The site on this Bdellovibrio protein, a thioredoxin-related protein of cytochrome c biogenesis, poses a mixed chemical problem. A binder has to pair with exposed backbone, cover aromatic and aliphatic side chains, and accommodate both acidic and basic groups nearby.

Target sequence: MRFLAAFFVFIMASSGLAKEMPSTAVFKRLPTVTLGKSDIKTLKDLQGKVVLVDFWASWCEPCKAALPHYNSLYKKYRSQGLVVIGVNEDEDLAERDAFLKTVKLDFPLFHDQGRLVLEDFKVLALPTLYVFDKKLKPVVFYRGYDEKNSQALEKKIQELLKQ

The starting design, a 69-residue minibinder: QPLTEDELDALREKALIRELLTQPGPEVFDMDDPEDIAAMERASREAIAKQRREYERFLEEREERRRRQ

A model of the two together, with the target as the first chain:
Amino acid sequence: MRFLAAFFVFIMASSGLAKEMPSTAVFKRLPTVTLGKSDIKTLKDLQGKVVLVDFWASWCEPCKAALPHYNSLYKKYRSQGLVVIGVNEDEDLAERDAFLKTVKLDFPLFHDQGRLVLEDFKVLALPTLYVFDKKLKPVVFYRGYDEKNSQALEKKIQELLKQ
Amino acid sequence: QPLTEDELDALREKALIRELLTQPGPEVFDMDDPEDIAAMERASREAIAKQRREYERFLEEREERRRRQ
């Protein structure tokens, strides 16, 4: 009984029925963030906004290179309706907190205890950035980070903010 | 102070998860492009299968170590 139930759950998770991008329902696992100053409390707060969701960890060197860039985009576009949410995947919060003392991030940070959000977003590598339009439809997905992708990201943000 | 086997297994699991989340080079997937969606789905299936195999191996090795203790 327990063996068959566990095997069945495992098969269902891998069936490929979840081939679509994450729906707005995955945002319900983003509780109010206490590490950053934010007005984001519910899914209602995201409606009509262009939303970036960044998955990162302090042990991830490309993540640490990307975070200041996302912060500059947040500061530049927040008054035009850009939201940035940093989903932290560190298991060792002392390592995370040591890193956070070395940078200034103005967008909200959320610690993904148990990696439940990472699982719901089907994040397979760090960093991963999801971009959602004003209807919370996923429009582009970035795995990894480099300067070329960061320039393309800003152009995408500008395009989505006009819509 | 020497680590217990449970503490060593926790460190092994931590290292494995960090390794599994460390992937090669940047990729971009435009969700309005069917070819990009197909590529993302293929890459995701391959990565999921690899992660399952490696984590199941870790669990088997941990269970074997616990039987020897």
């Amino acid at each position: 009984m327990r063996f068959l139930a566990a095997f069945f759950v495992f098969i269902m998770a891998s069936s490929g029925l979840a081939k679509e991008m994450p729906s707005t329902a995955v945002f319900k696992r983003l509780p109010t963030v206490t590490l950053g100053k934010s007005d984001i409390k519910t899914l209602k707060d995201l409606q009509g906004k262009v939303v970036l969701v960044d998955f990162w960890a302090s042990w991830c060197e490309p993540c640490k290179a990307a975070l200041p860039h996302y912060n500059s985009l947040y500061k530049k576009y927040r008054s035009q309706g850009l939201v940035v949410i940093g989903v932290n995947e560190d298991e060792d919060l002392a390592e995370r907190d040591a890193f956070l003392k070395t940078v200034k991030l103005d967008f909200p940070l959320f610690h993904d205890q148990g990696r439940l959000v990472l699982e719901d977003f089907k994040v397979l590598a760090l960093p991963t950035l999801y971009v959602f339009d004003k209807k919370l439809k996923p429009v582009v997905f970035y795995r990894g980070y480099d300067e070329k992708n960061s320039q393309a990201l800003e152009k995408k943000i500008q395009e989505l903010l006009k819509q | 102070q020497p680590l217990t086997e449970d503490e060593l297994d926790a460190l092994r699991e931590k290292a494995l998860i960090r390794e599994l989340l460390t992937q090669p080079g940047p990729e971009v997937f435009d969700m309005d492009d069917p070819e990009d969606i197909a590529a993302m789905e293929r890459a995701s299936r391959e990565a999921i299968a690899k992660q399952r195999r490696e984590y199941e191996r870790f669990l088997e090795e941990r269970e074997e170590r616990r039987r020897r203790q």

All structures and outcomes here are computed, so the rankings express predicted interface quality and rest on no experiment.

In the starting model, the binder's first helix lies against target Trp59 and an acidic patch of Glu91, Asp92 and Glu95. A short binder strand and the loop after it hydrogen-bond to the backbone of target Val139, Phe141 and Arg143, while the second helix covers target Leu124 and Phe141. Each mutant is built from, and compared with, the best design so far, called the parent.

## Mutant 1: F29Y and S44N

With F29Y in the strand and S44N in the second helix, the design ranks better. Tyr29 keeps the packing and backbone hydrogen bond that phenylalanine makes with target Phe141. Where Ser44 only grazes target Leu124 and Arg143, the longer Asn44 rests on the first and hydrogen-bonds to the second. That reach may explain the gain, which comes despite lost salt bridges from binder Lys14 and Glu27, but neither substitution is tested alone. Both carry forward.

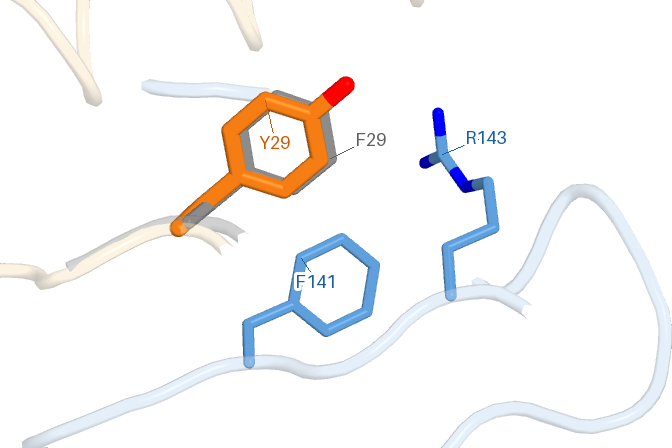
F29Y beside target Phe141 and Arg143, with the old side chain gray, the new one orange and target residues blue. Each close-up shows one of several predicted models, with close polar atoms joined by dashes; the text follows the consensus of the predictions, so the two can differ.

## Mutant 2: P26Y and Y29E

Combining P26Y, just before the strand, with Y29E makes the modelled interaction much weaker. Pro26 fits against target Gly144, Tyr145 and Asp146, whereas Tyr26 merely brushes target Arg143. Glu29 meets target Tyr142 but gives up both packing and backbone pairing with target Phe141. Losing a rigid loop residue and an aromatic ring together probably unseats the strand.

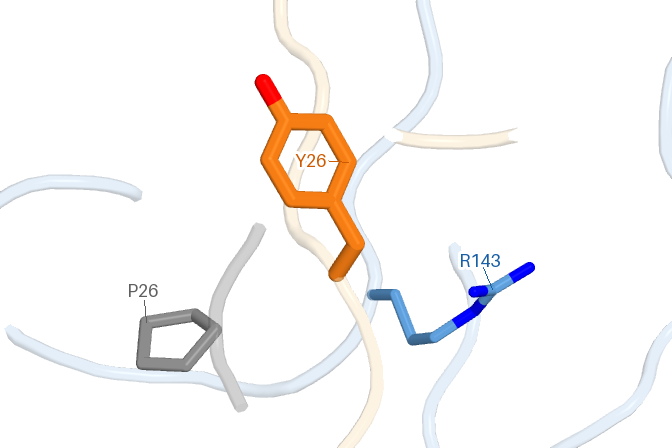
P26Y near target Arg143, with the old binder laid onto the new pose.

## Mutant 3: M31L and M40L

M31L, in the loop after the strand, and M40L, in the second helix, come out ahead in the prediction. Leu31 retains the contacts with target Met21, Pro138 and Val139, backbone hydrogen bond included, and adds target Val140 and Phe141. Leu40 stays on target Phe141 and also reaches target Met21. Branched and less flexible than methionine, leucine may fit this nonpolar patch more snugly. Binder Lys14 also regains its salt bridge to target Asp92. This mutant becomes the parent.

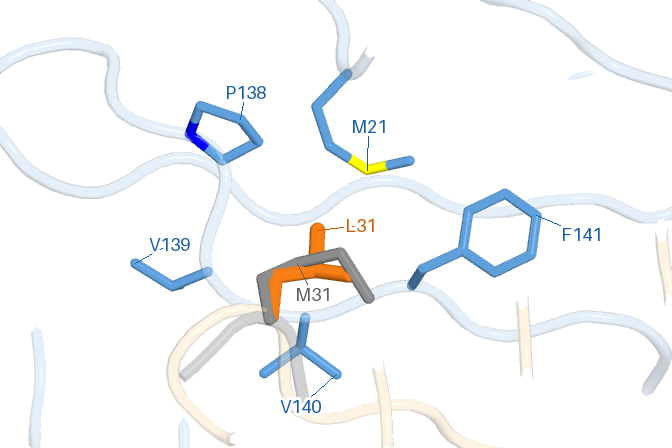
M31L among target Met21, Pro138, Val139, Val140 and Phe141.

## Mutant 4: E27D and L31K

The mutant carrying E27D and L31K ranks far lower. In the strand, Asp27 preserves the backbone hydrogen bond to target Arg143. Lys31, however, holds on to only target Val139 from the patch that leucine covers, and neighbouring Asp32 loses its salt bridge to target Lys137. A charge on a hydrophobic surface is the likeliest cause, though E27D may contribute.

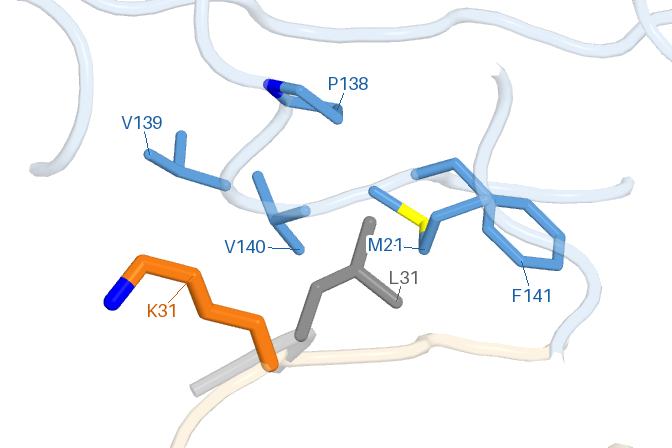
L31K with target Met21 and Pro138 through Phe141.

## Mutant 5: R18M and V28P

R18M in the first helix and V28P in the strand leave the design far less likely to bind, by the model. Met18 still lies on target Trp59 but cannot form arginine's salt bridges to target Glu91 and Glu95. The binder shifts, and its Lys14 leaves the acidic patch. Pro28 touches target Tyr142 as valine does, but proline restricts the backbone and could distort the strand.

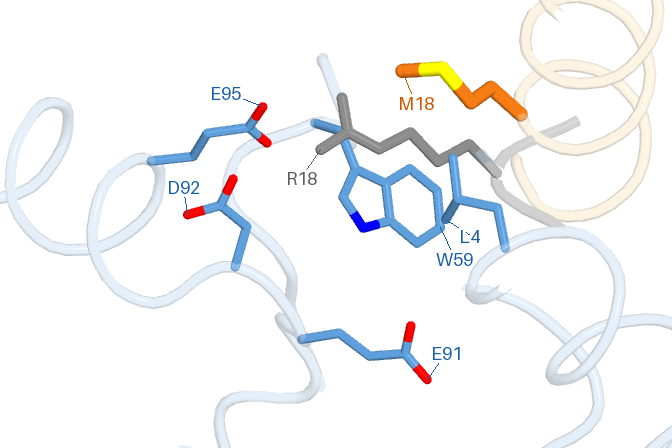
R18M with target Trp59, Glu91, Asp92 and Glu95.

## Mutant 6: I17L and R18K

Two conservative substitutions in the first helix, I17L and R18K, rank worse. Leu17 adds target Phe8 to the existing contact with target Phe7. Lys18 keeps target Trp59 and Glu95 but misses Glu91, and binder Lys14 loses target Glu91 and Asp92. Lysine's single amine may span the acids less well than arginine's broad guanidinium, although the altered shape at position 17 could matter too.

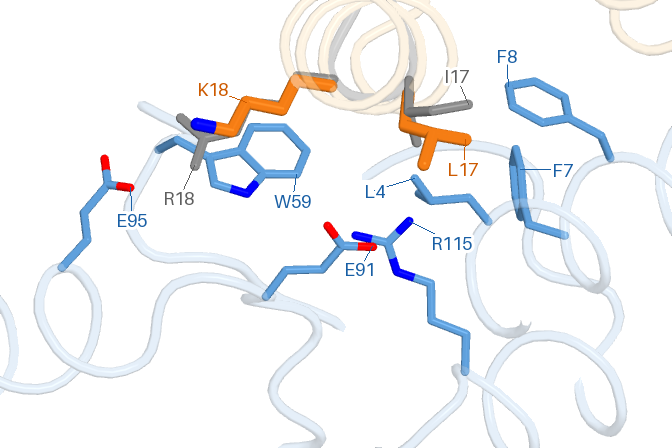
R18K and I17L near target Phe7, Phe8, Trp59, Glu91 and Glu95.

## Mutant 7: I37L

On its own, I37L in the second helix ranks about level with the parent. Leucine settles against target Met21, which isoleucine hardly reaches, and binder Glu27 gains a salt bridge to target Arg143. Added contacts do not always improve a prediction, and Ile37 stays.

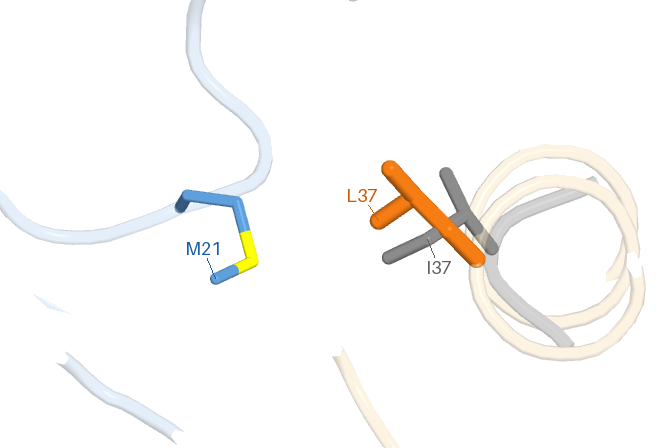
I37L beside target Met21.

## Mutant 8: I17A and N44T

Pairing I17A with N44T weakens the modelled interaction. The small Ala17 touches target Phe8 in place of Phe7. Thr44 remains on target Leu124 but lacks asparagine's hydrogen bond to target Arg143. Either the reduced nonpolar bulk or the missing bond could be responsible, and a salt bridge gained by binder Glu27 does not compensate.

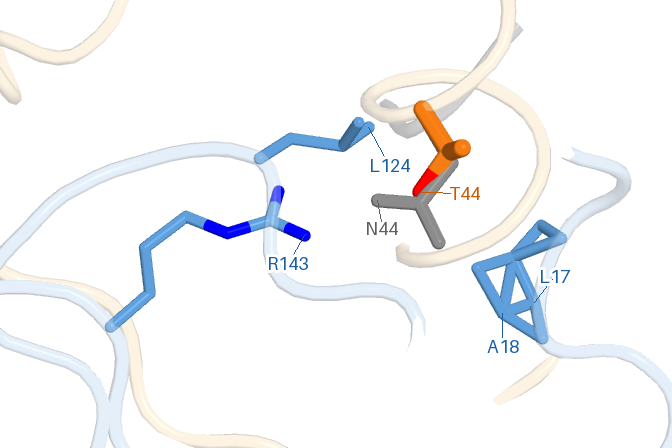
N44T with target Leu17, Ala18, Leu124 and Arg143.

## Mutant 9: I17K and L31Y

I17K together with L31Y comes out behind in the prediction. Lys17 leaves target Phe7 and finds no lasting partner. Tyr31 keeps the backbone bond and the packing along target Pro138 through Phe141, but loses target Met21. Each substitution gives up a hydrophobic contact, which may outweigh the packing that binder Leu21 gains on target Leu124 and Leu126.

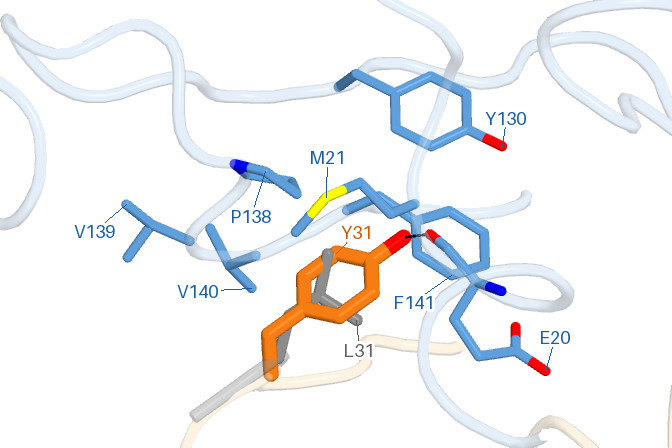
L31Y among target Met21, Tyr130 and Pro138 through Phe141.

## Mutant 10: R52P

The single substitution R52P, in the second helix, ranks far worse. Arg52 only skims target Ile11, Met12 and Ser15, and proline actually makes closer contact with that methionine. One turn away, though, binder Ile48 comes off target Leu124. Proline lacks the amide hydrogen that a helix needs, so the damage probably passes through the binder's own backbone.

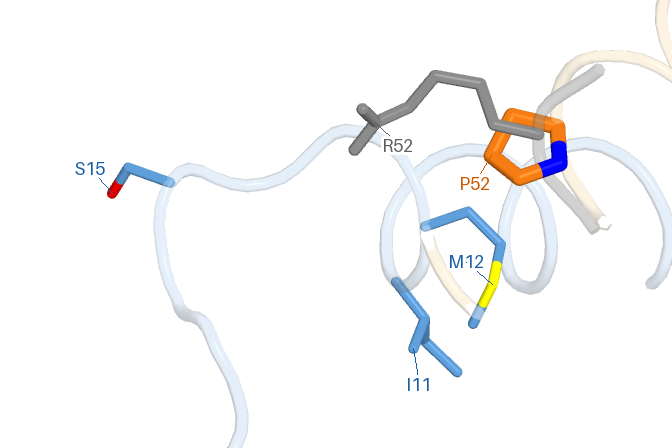
R52P near target Ile11, Met12 and Ser15.

## Mutant 11: E13R

Reversing a charge in the first helix with E13R leaves the ranking essentially unchanged. Glu13 has only a glancing contact with target Leu4, and Arg13 has no consistent one. The position seems too peripheral for its charge to matter, and the parent is retained.

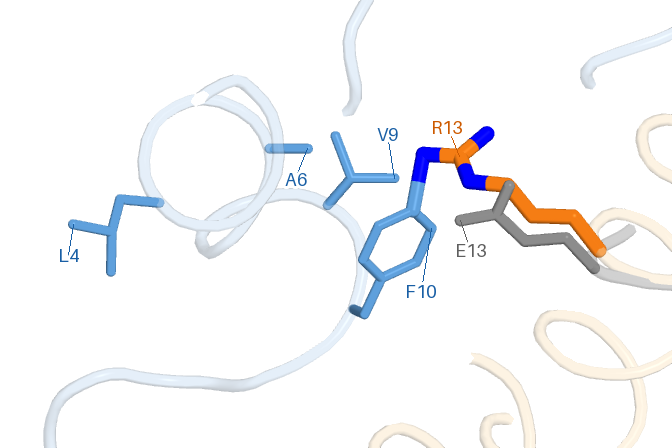
E13R with target Leu4, Ala6, Val9 and Phe10.

## Mutant 12: D32E

With D32E in the loop after the strand, the design is about as likely to bind as the parent, by the model. Glutamate maintains the salt bridge to target Lys137 and adds packing against target Val139. Either length of acid appears to serve, and Asp32 stays.

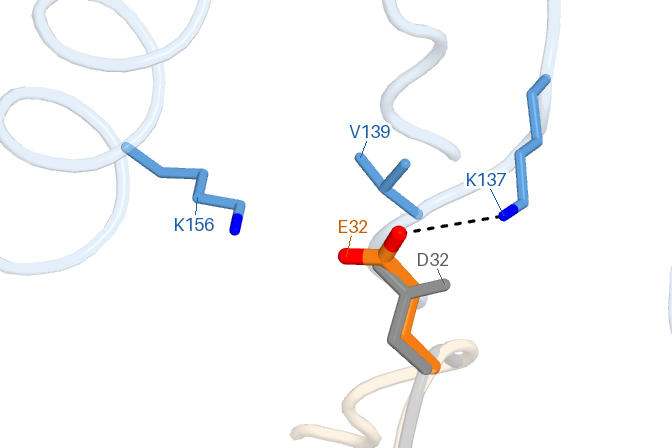
D32E near target Lys137, Val139 and Lys156.

## Mutant 13: R18N and R52F

R18N and R52F together come out even in the prediction. Asn18 stays against target Trp59, while both of arginine's salt bridges disappear, as do binder Lys14's contacts with the acids. Phe52 trades arginine's faint contacts for an equally faint one with target Phe8.

New interactions, including a backbone hydrogen bond from binder Pro24 to target Tyr145, may offset the losses. The mutant is not adopted, but it suggests that Arg18's salt bridges are replaceable and may not by themselves explain mutants 5 and 6.

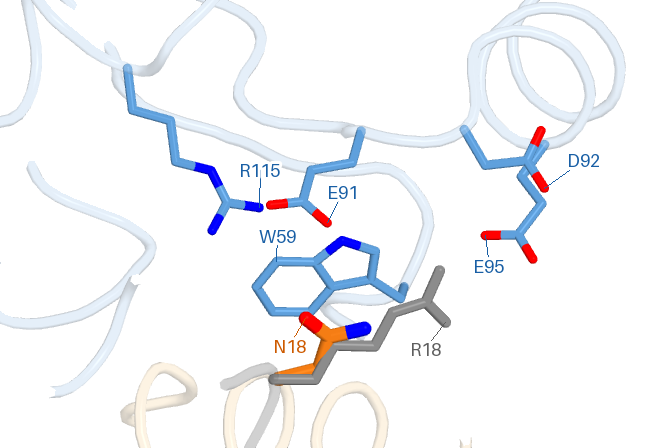
R18N with target Trp59, Glu91, Asp92, Glu95 and Arg115.

## Mutant 14: D32L

D32L ranks far lower than the parent. Leucine cannot replace aspartate's salt bridge to target Lys137, and the model no longer places the binder reliably, so new contacts cannot be read. Set beside the tolerated D32E, this suggests that the position needs an acid, or at least a polar side chain.

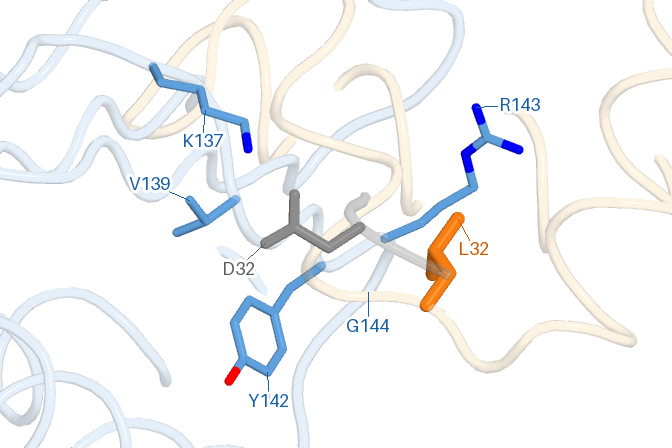
D32L laid onto the parent's pose, with target Lys137, Val139, Tyr142 and Arg143.

## Mutant 15: L31F and I37S

The modelled interaction gets weaker with L31F and I37S. Phe31 keeps all of leucine's partners and adds target Tyr130, while Ser37 loses only a marginal contact with target Met21. These contacts do not readily explain the decline. The ring may crowd the patch, or serine may make the second helix less stable.

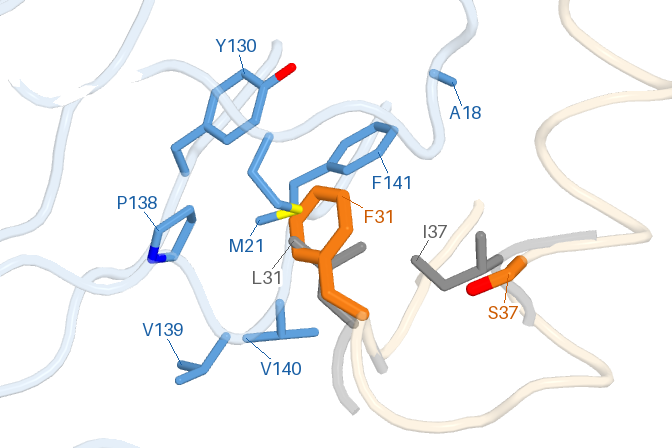
L31F and I37S with target Met21, Tyr130 and Pro138 through Phe141.

## Mutant 16: I17E and N44V

A design with I17E and N44V is less likely to bind, by the model. Glu17 abandons target Phe7 and scarcely reaches target Arg115. Val44 covers target Leu124 but cannot hydrogen-bond to target Arg143, and binder Gln51 loses its bond to the target backbone. Despite some new contacts elsewhere, the result echoes mutant 8, which alters the same pair and likewise leaves their effects entangled.

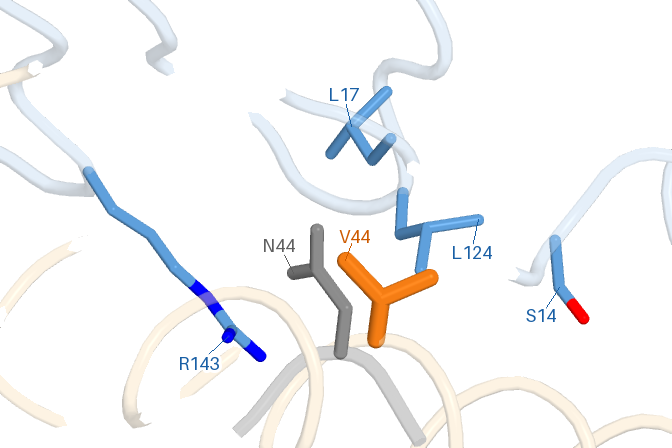
N44V near target Ser14, Leu17, Leu124 and Arg143.

## Mutant 17: E13Y and I48V

E13Y plus I48V ranks much like the parent. Tyr13 exchanges a slight contact with target Leu4 for packing on target Ala6. In the second helix, Val48 swaps target Ser14 and Leu17 for Ala13 while remaining on target Leu124. A smaller aliphatic residue seems sufficient there, but neither substitution is kept.

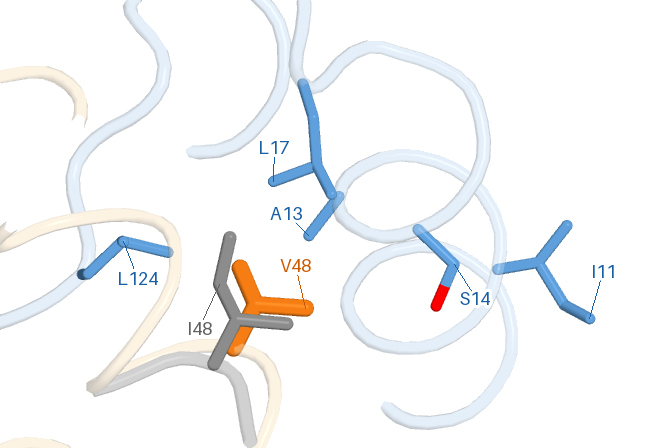
I48V among target Ile11, Ala13, Ser14, Leu17 and Leu124.

## Mutant 18: Q23A

Q23A, in the loop after the first helix, ranks higher. Gln23 lies on target Ala125 and hydrogen-bonds to the backbone of target Leu124. Ala23 instead pairs its own backbone with that of target Leu126 and nestles against target Arg143. Binder Thr22 now meets target Pro62, and binder Glu27 forms a salt bridge with target Arg143, although binder Lys14 and Pro26 give up some contact. The smaller side chain plausibly lets the loop sit closer. This mutant becomes the parent.

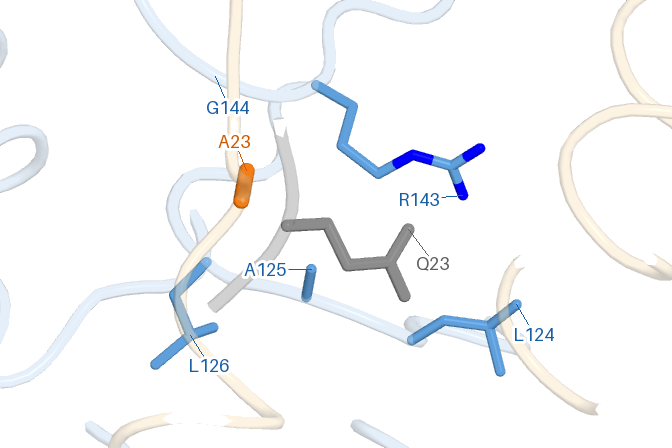
Q23A with target Leu124, Ala125, Leu126, Arg143 and Gly144.

## Mutant 19: L20I

After L20I in the first helix, the modelled interaction is about as strong as before. Leu20 lightly touches target Leu124, whereas Ile20 leans on target Phe7, and binder Lys14 recovers its salt bridge to target Asp92. Both isomers appear acceptable, and Leu20 remains.

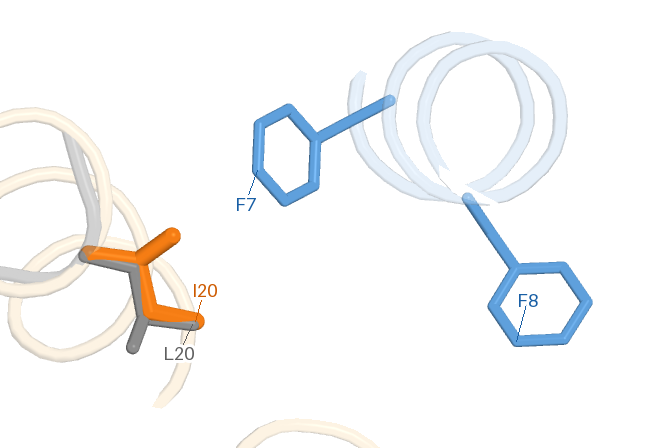
L20I beside target Phe7 and Phe8.

## The resulting design

The best design overall is mutant 18, which carries Q23A, F29Y, M31L, M40L and S44N. It ranks far better than the starting design, and its interface is predicted with confidence.

Final sequence: QPLTEDELDALREKALIRELLTAPGPEVYDLDDPEDIAALERANREAIAKQRREYERFLEEREERRRRQ

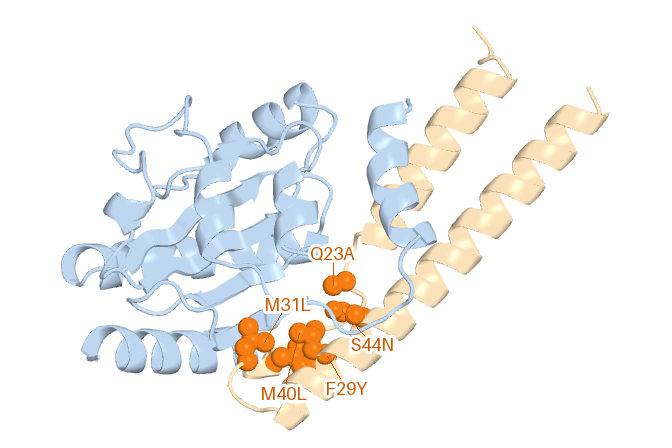
The whole final complex, with the target pale blue, the binder pale orange and side chains that differ from the start as orange spheres.

## What this target wants

The predictions favor an interface built on backbone pairing: binder positions 27, 29 and 31 with target Arg143, Phe141 and Val139, and binder positions 21 and 23 with target Leu126. Single substitutions support a small residue at 23 and an acid at 32, facing target Lys137.

Evidence from paired substitutions is less direct. It favors leucines at binder positions 31 and 40 over target Met21 and Phe141, proline at 26 with an aromatic ring at 29, and isoleucine at 17 against target Phe7. Binder Asn44 offers both packing on target Leu124 and a hydrogen bond to target Arg143, while an aliphatic residue at 48 helps cover the same leucine. Binder Arg18 suits target Trp59 and the nearby acids, though its salt bridges are not indispensable.

The predicted rankings argue against new prolines in the binder's strand or second helix, charges at 17, 29 or 31, and a hydrophobic replacement for the acid at 32. Aromatic rings at 31 appear only in mutants that rank lower, and extra packing at positions 13, 20 and 37 brings no clear benefit.